How does a small protein grip a surface built mostly of beta strands, where backbone hydrogen-bonding groups and greasy side chains lie beside an acidic tail? That is the problem posed by this site on the chaperone NapD from Oceanospirillaceae. All structures here are computed, and every statement about binding is a prediction drawn from the modelled interface, not a measurement.

The target sequence: MRSPEQYVDSLEGEYHISSVIVQFKQDVHCQVKSGINDIEGAEIRGVDDDQGKMVVVVEHETERGMVSIIDQLKAISGVVNVSLVYHQVDDEQD

The starting binder, a 93-residue minibinder: GRIEVQLDLVNKGGPYVNIFIEYDEKKGKIISKMELSPNLSEKMRKKMEKMFKEMVEVIEKYKDDRKKIRKLLKKVFLKNLKYFIPFLLSSLN

Folding the sequences together gives this model.
């Protein structure tokens, strides 16, 4: 897994974009959404509160930073699982 | 440098999509693969095929400009994300 991103959304060097499915306990959906919205580089793009699933897009300039954001998502109270669906990596190193 | 795209749409026991595209700038080589399960809907199959072709074309057209490639690949993905969301949020797990 390797990364960074798009300038419009971040600093010039951002090269990594991922999309994940966050599964969460439905009874705390507001708290989960708030926790995700507090994470810089994460953006909610679709939600099904009845099934406790949401689609989150993650961006960061480094692969380590993207892994850190995904780990932060997993650590939110009420999150049951985080599954990687898409990633786009630009590894500048030759 | 290297640009890599990977998409894994998997519903356990259900239809799946796997897409892999890699562009190695030093070698000037594009590797691209797409696997669509037999039970994927025809509508979804056509959208995945179109997105895959568009991503490969972006890389082929702009292979001298990595920043442009990554910007355009992001746009292609985000444009198609609205079609993936119902699939990903489906109750058919």
């Amino acid at each position: 897994m390797r990364s960074p991103e798009q300038y419009v959304d971040s600093l010039e060097g951002e090269y990594h974009i991922s999309s994940v499915i966050v599964q969460f306990k439905q009874d705390v959906h507001c708290q989960v959404k708030s926790g995700i919205n507090d994470i810089e580089g994460a953006e909610i793009r679709g939600v099904d509160d009845d099934q406790g699933k949401m689609v989150v897009v993650v961006e960061h300039e480094t692969e380590r930073g993207m892994v850190s954001i995904i780990d932060q998502l997993k650590a939110i109270s009420g999150v049951v699982n985080v599954s990687l669906v898409y990633h786009q990596v630009d590894d500048e190193q030759d | 440098g290297r640009i890599e795209v990977q998409l894994d749409l998997v519903n356990k026991g259900g239809p799946y999509v796997n897409i892999f595209i890699e562009y190695d700038e030093k070698k000037g080589k594009i590797i691209s693969k797409m696997e669509l399960s037999p039970n994927l809907s025809e509508k979804m199959r056509k959208k995945m095929e179109k997105m895959f072709k568009e991503m490969v074309e972006v890389i082929e057209k702009y292979k001298d400009d990595r920043k442009k490639i990554r910007k355009l690949l992001k746009k292609v993905f985000l444009k198609n994300l609205k079609y993936f969301i119902p699939f990903l949020l489906s109750s058919l797990n």

The binder pairs its first strand with the target's V85 to D91 stretch and lays its second helix across the sheet. Each variant makes its swaps in the best design so far.

What does Q to E at position 6 do? The binder's Q6 pairs backbones with the target's H87 and also rests against it. Predicted affinity is about the same, and the swap is not kept. E6 loses the packing but retains the backbone bond, which may be what matters here.

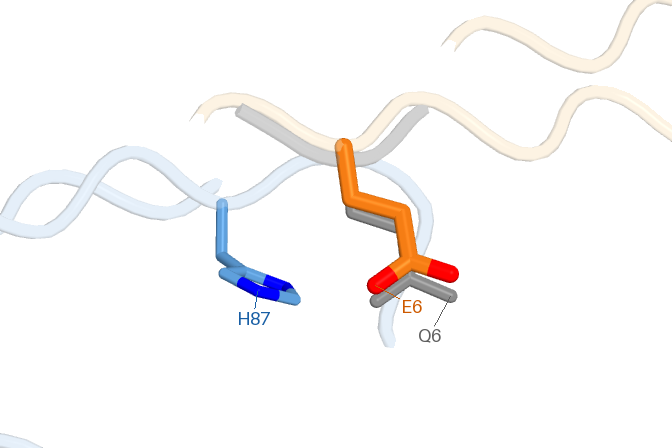
Q to E at position 6 beside the target's H87, with the old side chain gray, the new one orange and target residues blue. These views use one predicted model apiece and draw its polar contacts as dashes; some don't hold up in repeat predictions, and the text doesn't count them.

What about R to F at position 66? This second-helix arginine forms a salt bridge with the target's D90 and touches E92. The variant is expected to be a weaker binder and is dropped. F66 finds no steady partner, and the binder's I3, V5 and R70 lose some packing. A neutral ring cannot replace the charge pairing, a likely cause.

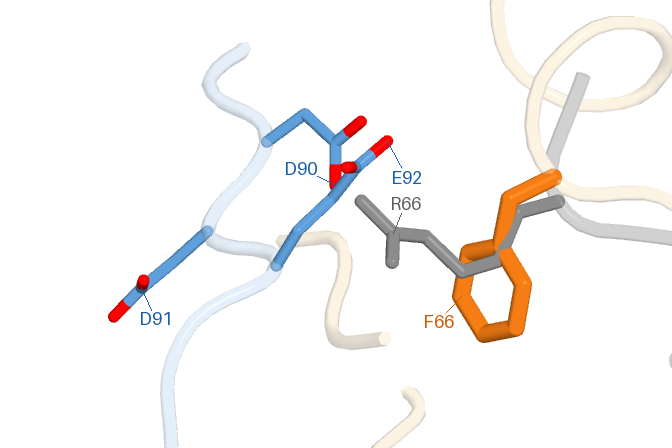
R to F at position 66, with the target's D90, D91 and E92.

How do I to T at position 31 and K to R at position 47 fare together? Neither original residue has a steady contact with the target. Predicted affinity barely moves, and neither swap stays. The replacements also remain off the interface.

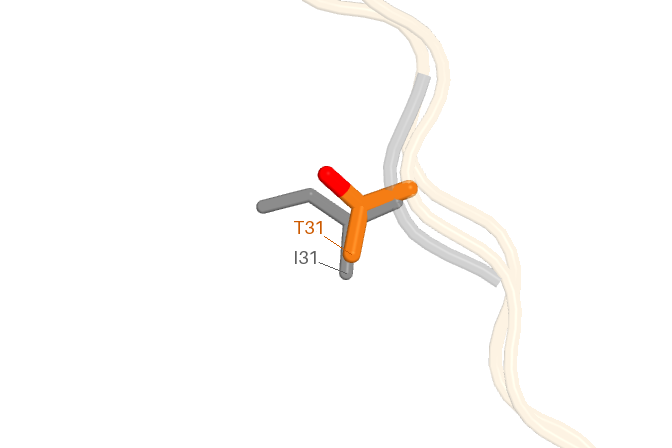
I to T at position 31, with no target residue near enough to draw.

What follows from R to Y at position 70 with L to F at position 81? The binder's R70 touches the target's Y15, makes a backbone hydrogen bond to Q88 and a salt bridge to D90; its L81 leans on the target's R45. The pair is predicted to weaken binding and is discarded. Y70 gives up the salt bridge but bonds to the target's backbone at Y15 and H16, while F81 spreads over S19, R45, V55 and V57. Wider contact does not explain the decline, and neither swap can be blamed alone.

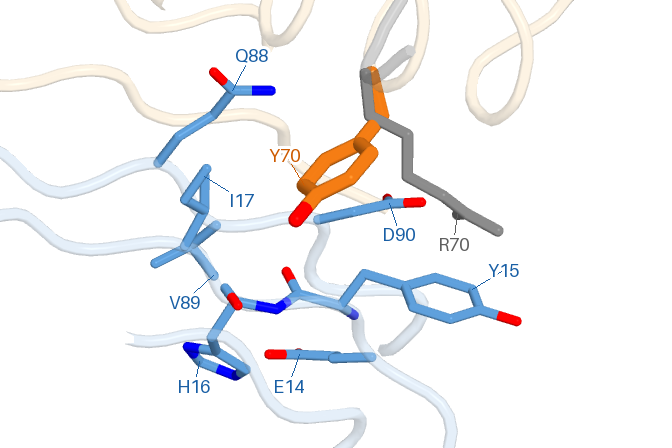
R to Y at position 70, with target residues including Y15, H16, Q88 and D90.

What happens with R to G at position 2 and R to E at position 66? The binder's R2 pairs backbones with the target's D91, and its R66 holds the salt bridge to D90. Predicted affinity is lower, so both arginines stay. G2 preserves the pairing, but E66 sets a negative charge beside the target's D90. Losing the bridge again is a plausible cause, though the glycine may contribute.

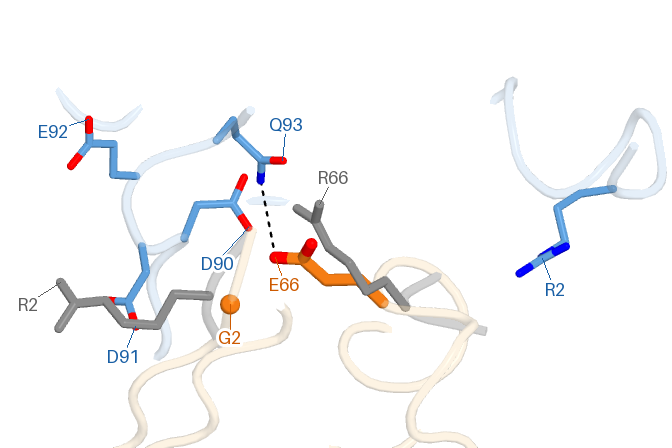
R to G at position 2 and R to E at position 66, near the target's D90, D91 and E92.

What comes of F to Y at position 77? The binder's ring lies against the target's S19 and Y86. This swap is predicted to strengthen binding, and the variant becomes the best design so far. Y77 keeps both contacts and adds a hydrogen bond to S19, although the binder's L7 slips off the target's V85. Tyrosine probably suits a spot offering both a packing surface and a polar partner.

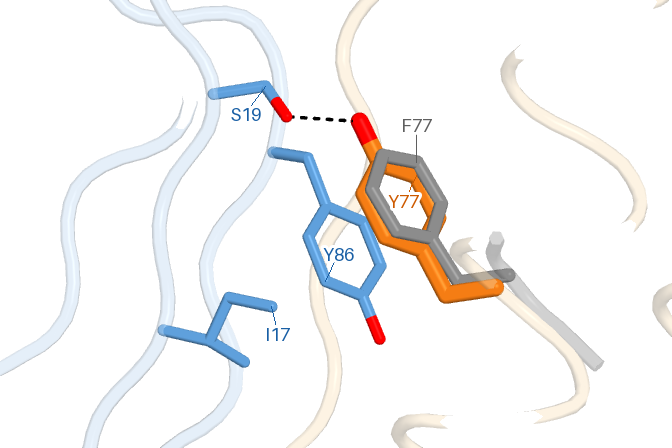
F to Y at position 77, with the target's I17, S19 and Y86.

How about L to T at position 73 with L to I at position 88? The binder's L73 only grazes the target's Y86 and Q88, while its L88 sits on I21, V55 and V85. Expected binding is essentially unchanged, and both leucines remain. T73 gains a hydrogen bond to the target's Q88, and I88 covers the same greasy patch as leucine, with no net benefit.

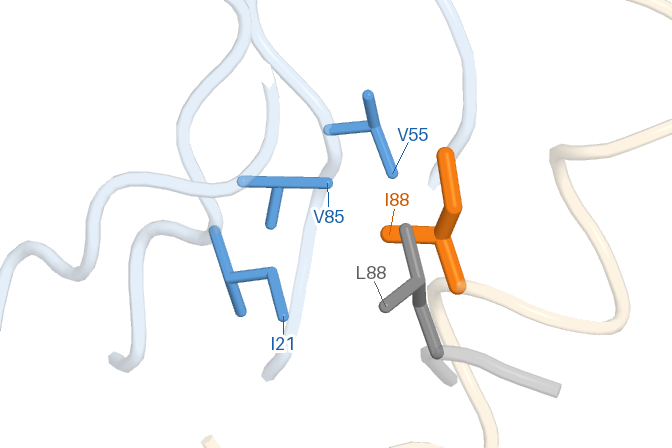
L to I at position 88, with the target's I21, V55 and V85.

Does D to N at position 8 matter? The binder's D8 bonds backbone to backbone with the target's V85. Predicted affinity holds level, and the swap is left behind. N8 makes the same bond, which needs no side-chain charge.

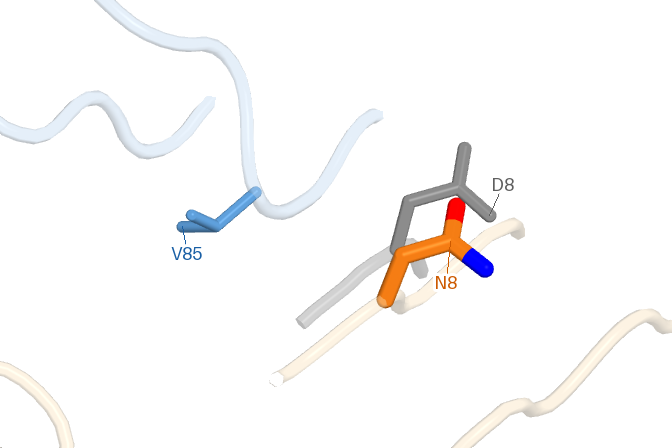
D to N at position 8, beside the target's V85.

What is the effect of V to A at position 5? This first-strand valine packs against the target's Y86 and Q88. The variant is expected to be a stronger binder, so A5 is carried forward. Alanine touches only Y86 in this model, and the binder's L88 loses the target's I21. The contacts do not explain the gain; perhaps a smaller side chain lets the strands settle together.

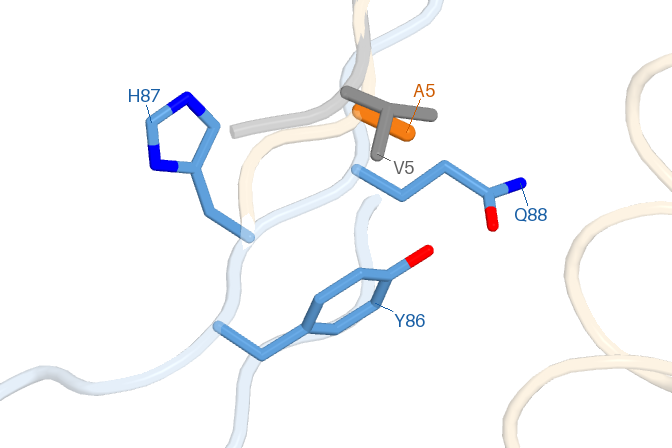
V to A at position 5, with the target's Y86, H87 and Q88.

What of E to K at position 4 plus D to A at position 8? The original residues pair backbones with the target's V89 and V85, respectively. Predicted affinity is similar, and neither swap is adopted. Both bonds survive, suggesting that these side chains matter little.

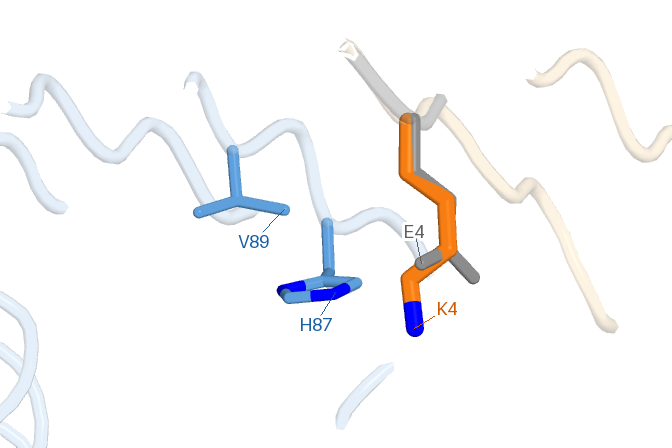
E to K at position 4, with the target's H87 and V89.

How does G to S at position 1 turn out? The glycine's backbone bonds to the target's D94. The swap is predicted to leave binding much as it was and is not retained. S1 adds packing on the target's E92 and a backbone bond with Q93, but contacts between chain ends may be too mobile to count.

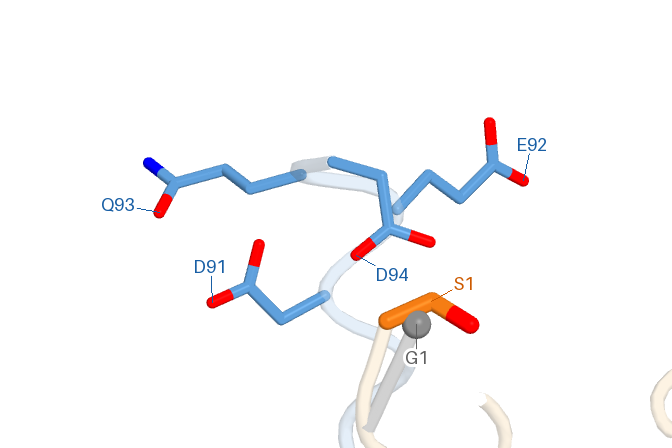
G to S at position 1, along the target's D91 to D94.

What do L to F at position 7 and R to N at position 70 bring? The binder's L7 now rests on the target's Y86, and its R70 meets Y15, Q88 and D90, the last through a salt bridge. Predicted affinity is higher, and both swaps join the best design so far. F7 covers the target's V85 as well as Y86. N70 loses the salt bridge but hydrogen-bonds to Q88 and the backbone of Y15. Either swap could be responsible; the weaker variant with Y70 also reached that backbone, so this bond alone guarantees nothing.

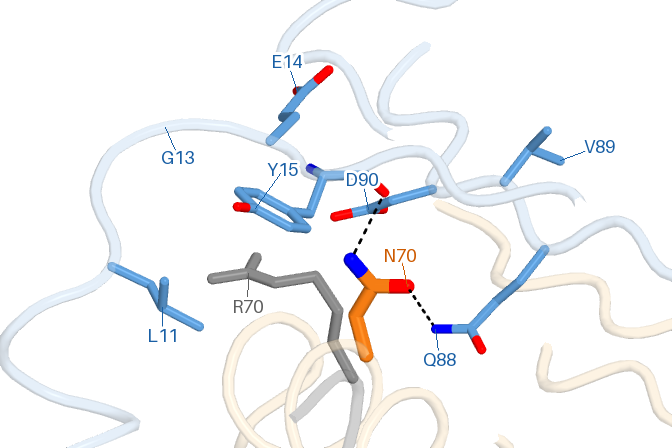
R to N at position 70, with target residues including Y15, Q88 and D90.

Where does L to K at position 89 lead? This leucine nestles among the target's G46, V47, D48, K53, M54 and V55. The variant is expected to be a far weaker binder and is rejected. K89 touches only D48, and the binder's F7, N70 and L78 lose contacts too. A charged side chain seems unable to take over a nonpolar anchor's role.

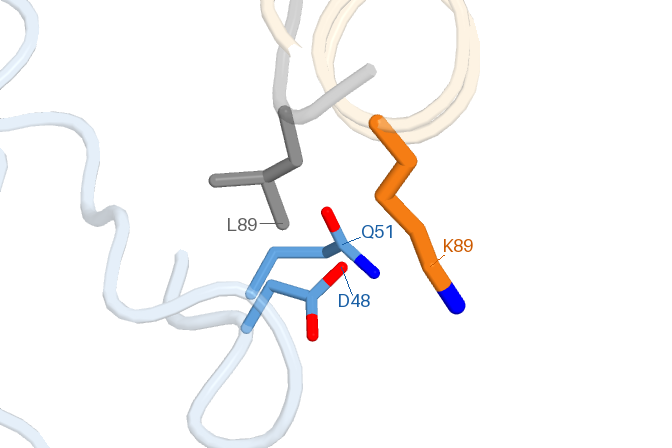
L to K at position 89 near the target's D48 and Q51, with the old binder overlaid on the new pose.

Is anything altered by E to D at position 35? This third-strand glutamate has no lasting contact with the target. Predicted affinity stays about the same, and the swap is set aside. D35 makes no steady contact either.

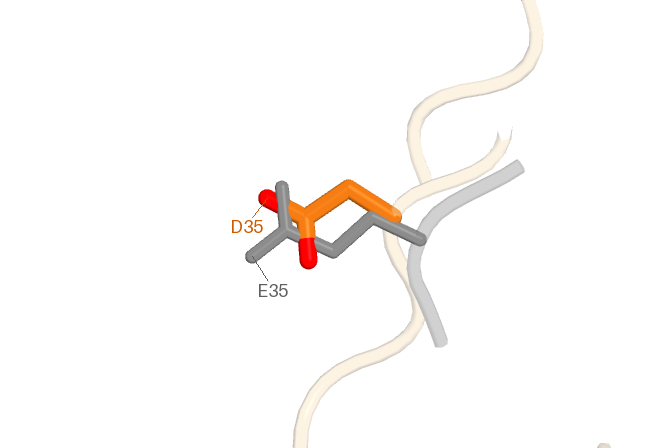
E to D at position 35, with no target residue close enough to show.

And L to Q at position 89? The leucine again starts out nestled among the target's G46 to D48 and K53 to V55. The swap is predicted to weaken binding greatly, so L89 stays. Q89 merely brushes the target's Q51 and K53, and the binder shifts position. Since neutral glutamine suffers as lysine does, lost hydrophobic packing is a likelier explanation than charge.

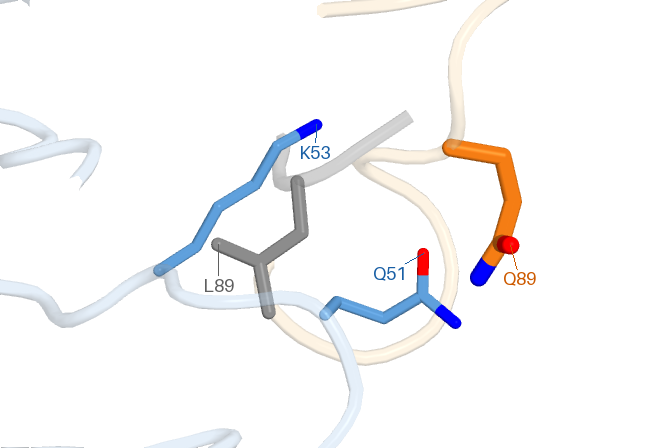
L to Q at position 89 near the target's Q51 and K53, with the old binder overlaid on the new pose.

What does E to S at position 4 change? The binder's E4 pairs backbones with the target's V89. Expected binding is comparable, and the swap is not taken up. Serine, like lysine earlier, preserves the pairing.

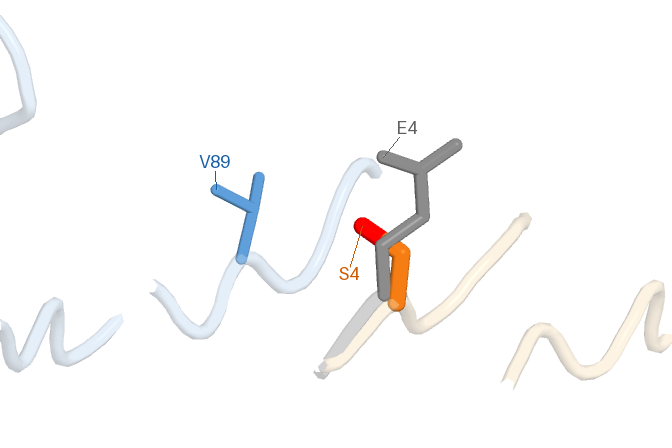
E to S at position 4, beside the target's V89.

How does R to K at position 2 compare? The arginine's backbone bonds to that of the target's D91. Predicted affinity is little changed, and R2 remains. Lysine supplies the same bond and the same charge.

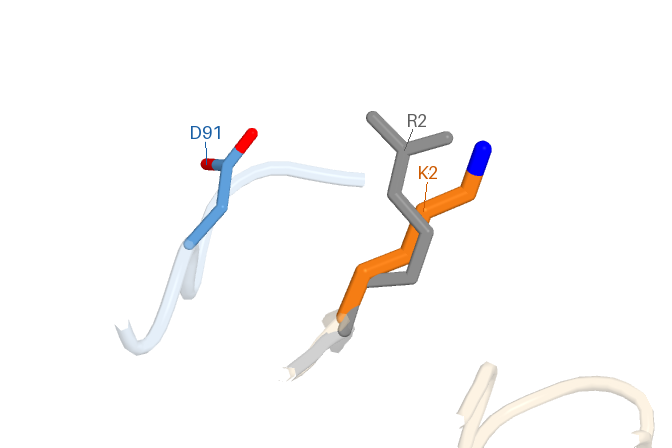
R to K at position 2, beside the target's D91.

What results from K to Q at position 26? This loop lysine hardly reaches the target's D94. The variant is expected to bind about equally well and is not kept. Q26 packs against D94, but that terminal residue probably offers little grip.

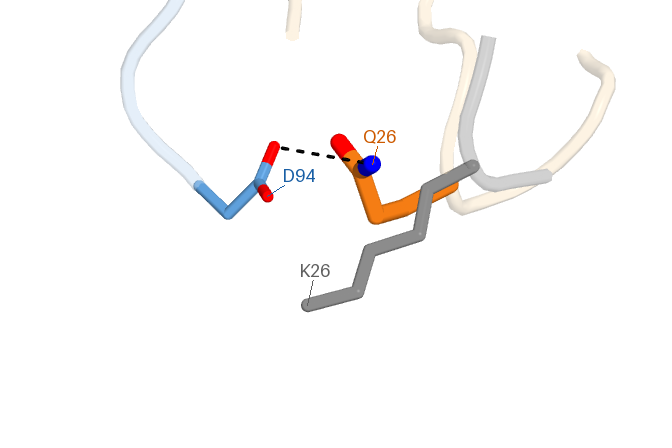
K to Q at position 26, near the target's D94.

What about N to H at position 93? The binder's terminal asparagine skims the target's I21, Q23, K53 and S83. Predicted affinity shows no clear change, and N93 stays. Histidine touches the same residues just as lightly.

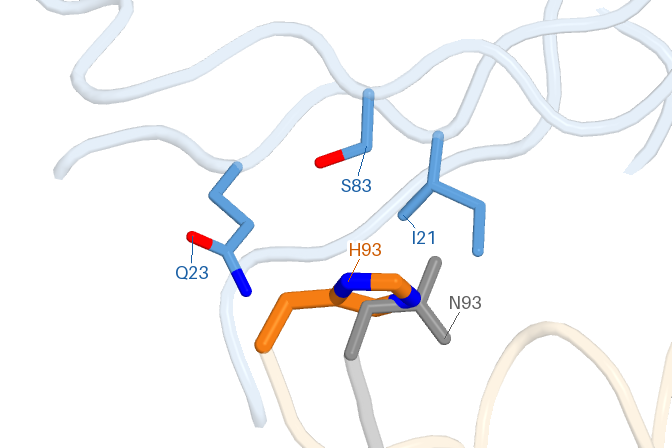
N to H at position 93, with the target's I21, Q23 and S83.

The best design overall carries F to Y at position 77, V to A at position 5, L to F at position 7 and R to N at position 70. It is expected to be a far stronger binder than the start, and its interface is modelled with confidence.

Its sequence: GRIEAQFDLVNKGGPYVNIFIEYDEKKGKIISKMELSPNLSEKMRKKMEKMFKEMVEVIEKYKDDRKKINKLLKKVYLKNLKYFIPFLLSSLN

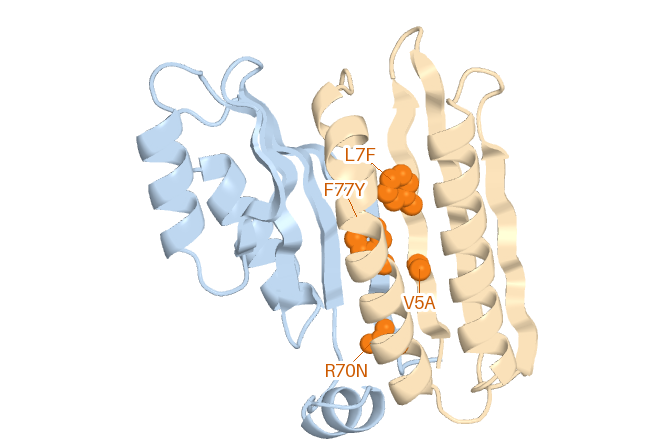
The final complex, with the target pale blue, the binder pale orange and the changed side chains as orange spheres.

So what does this target want? The predictions favor a binder strand whose positions 2, 4, 6 and 8 pair backbones with the target's D91, V89, H87 and V85, with some freedom of side chain. Against the target's Y86 they favor a small alanine at binder position 5 and a tyrosine at 77 that also bonds to the target's S19. Phenylalanine at 7 and asparagine at 70 are supported only as a pair. Above all, they favor a hydrophobic leucine at 89, against the target's V47, M54 and V55, along with arginine at 66 facing the target's D90. They argue against polar or charged residues at 89, giving up the positive charge at 66, and combining tyrosine at 70 with phenylalanine at 81. Extra contacts with the target's very tip bring no clear predicted gain.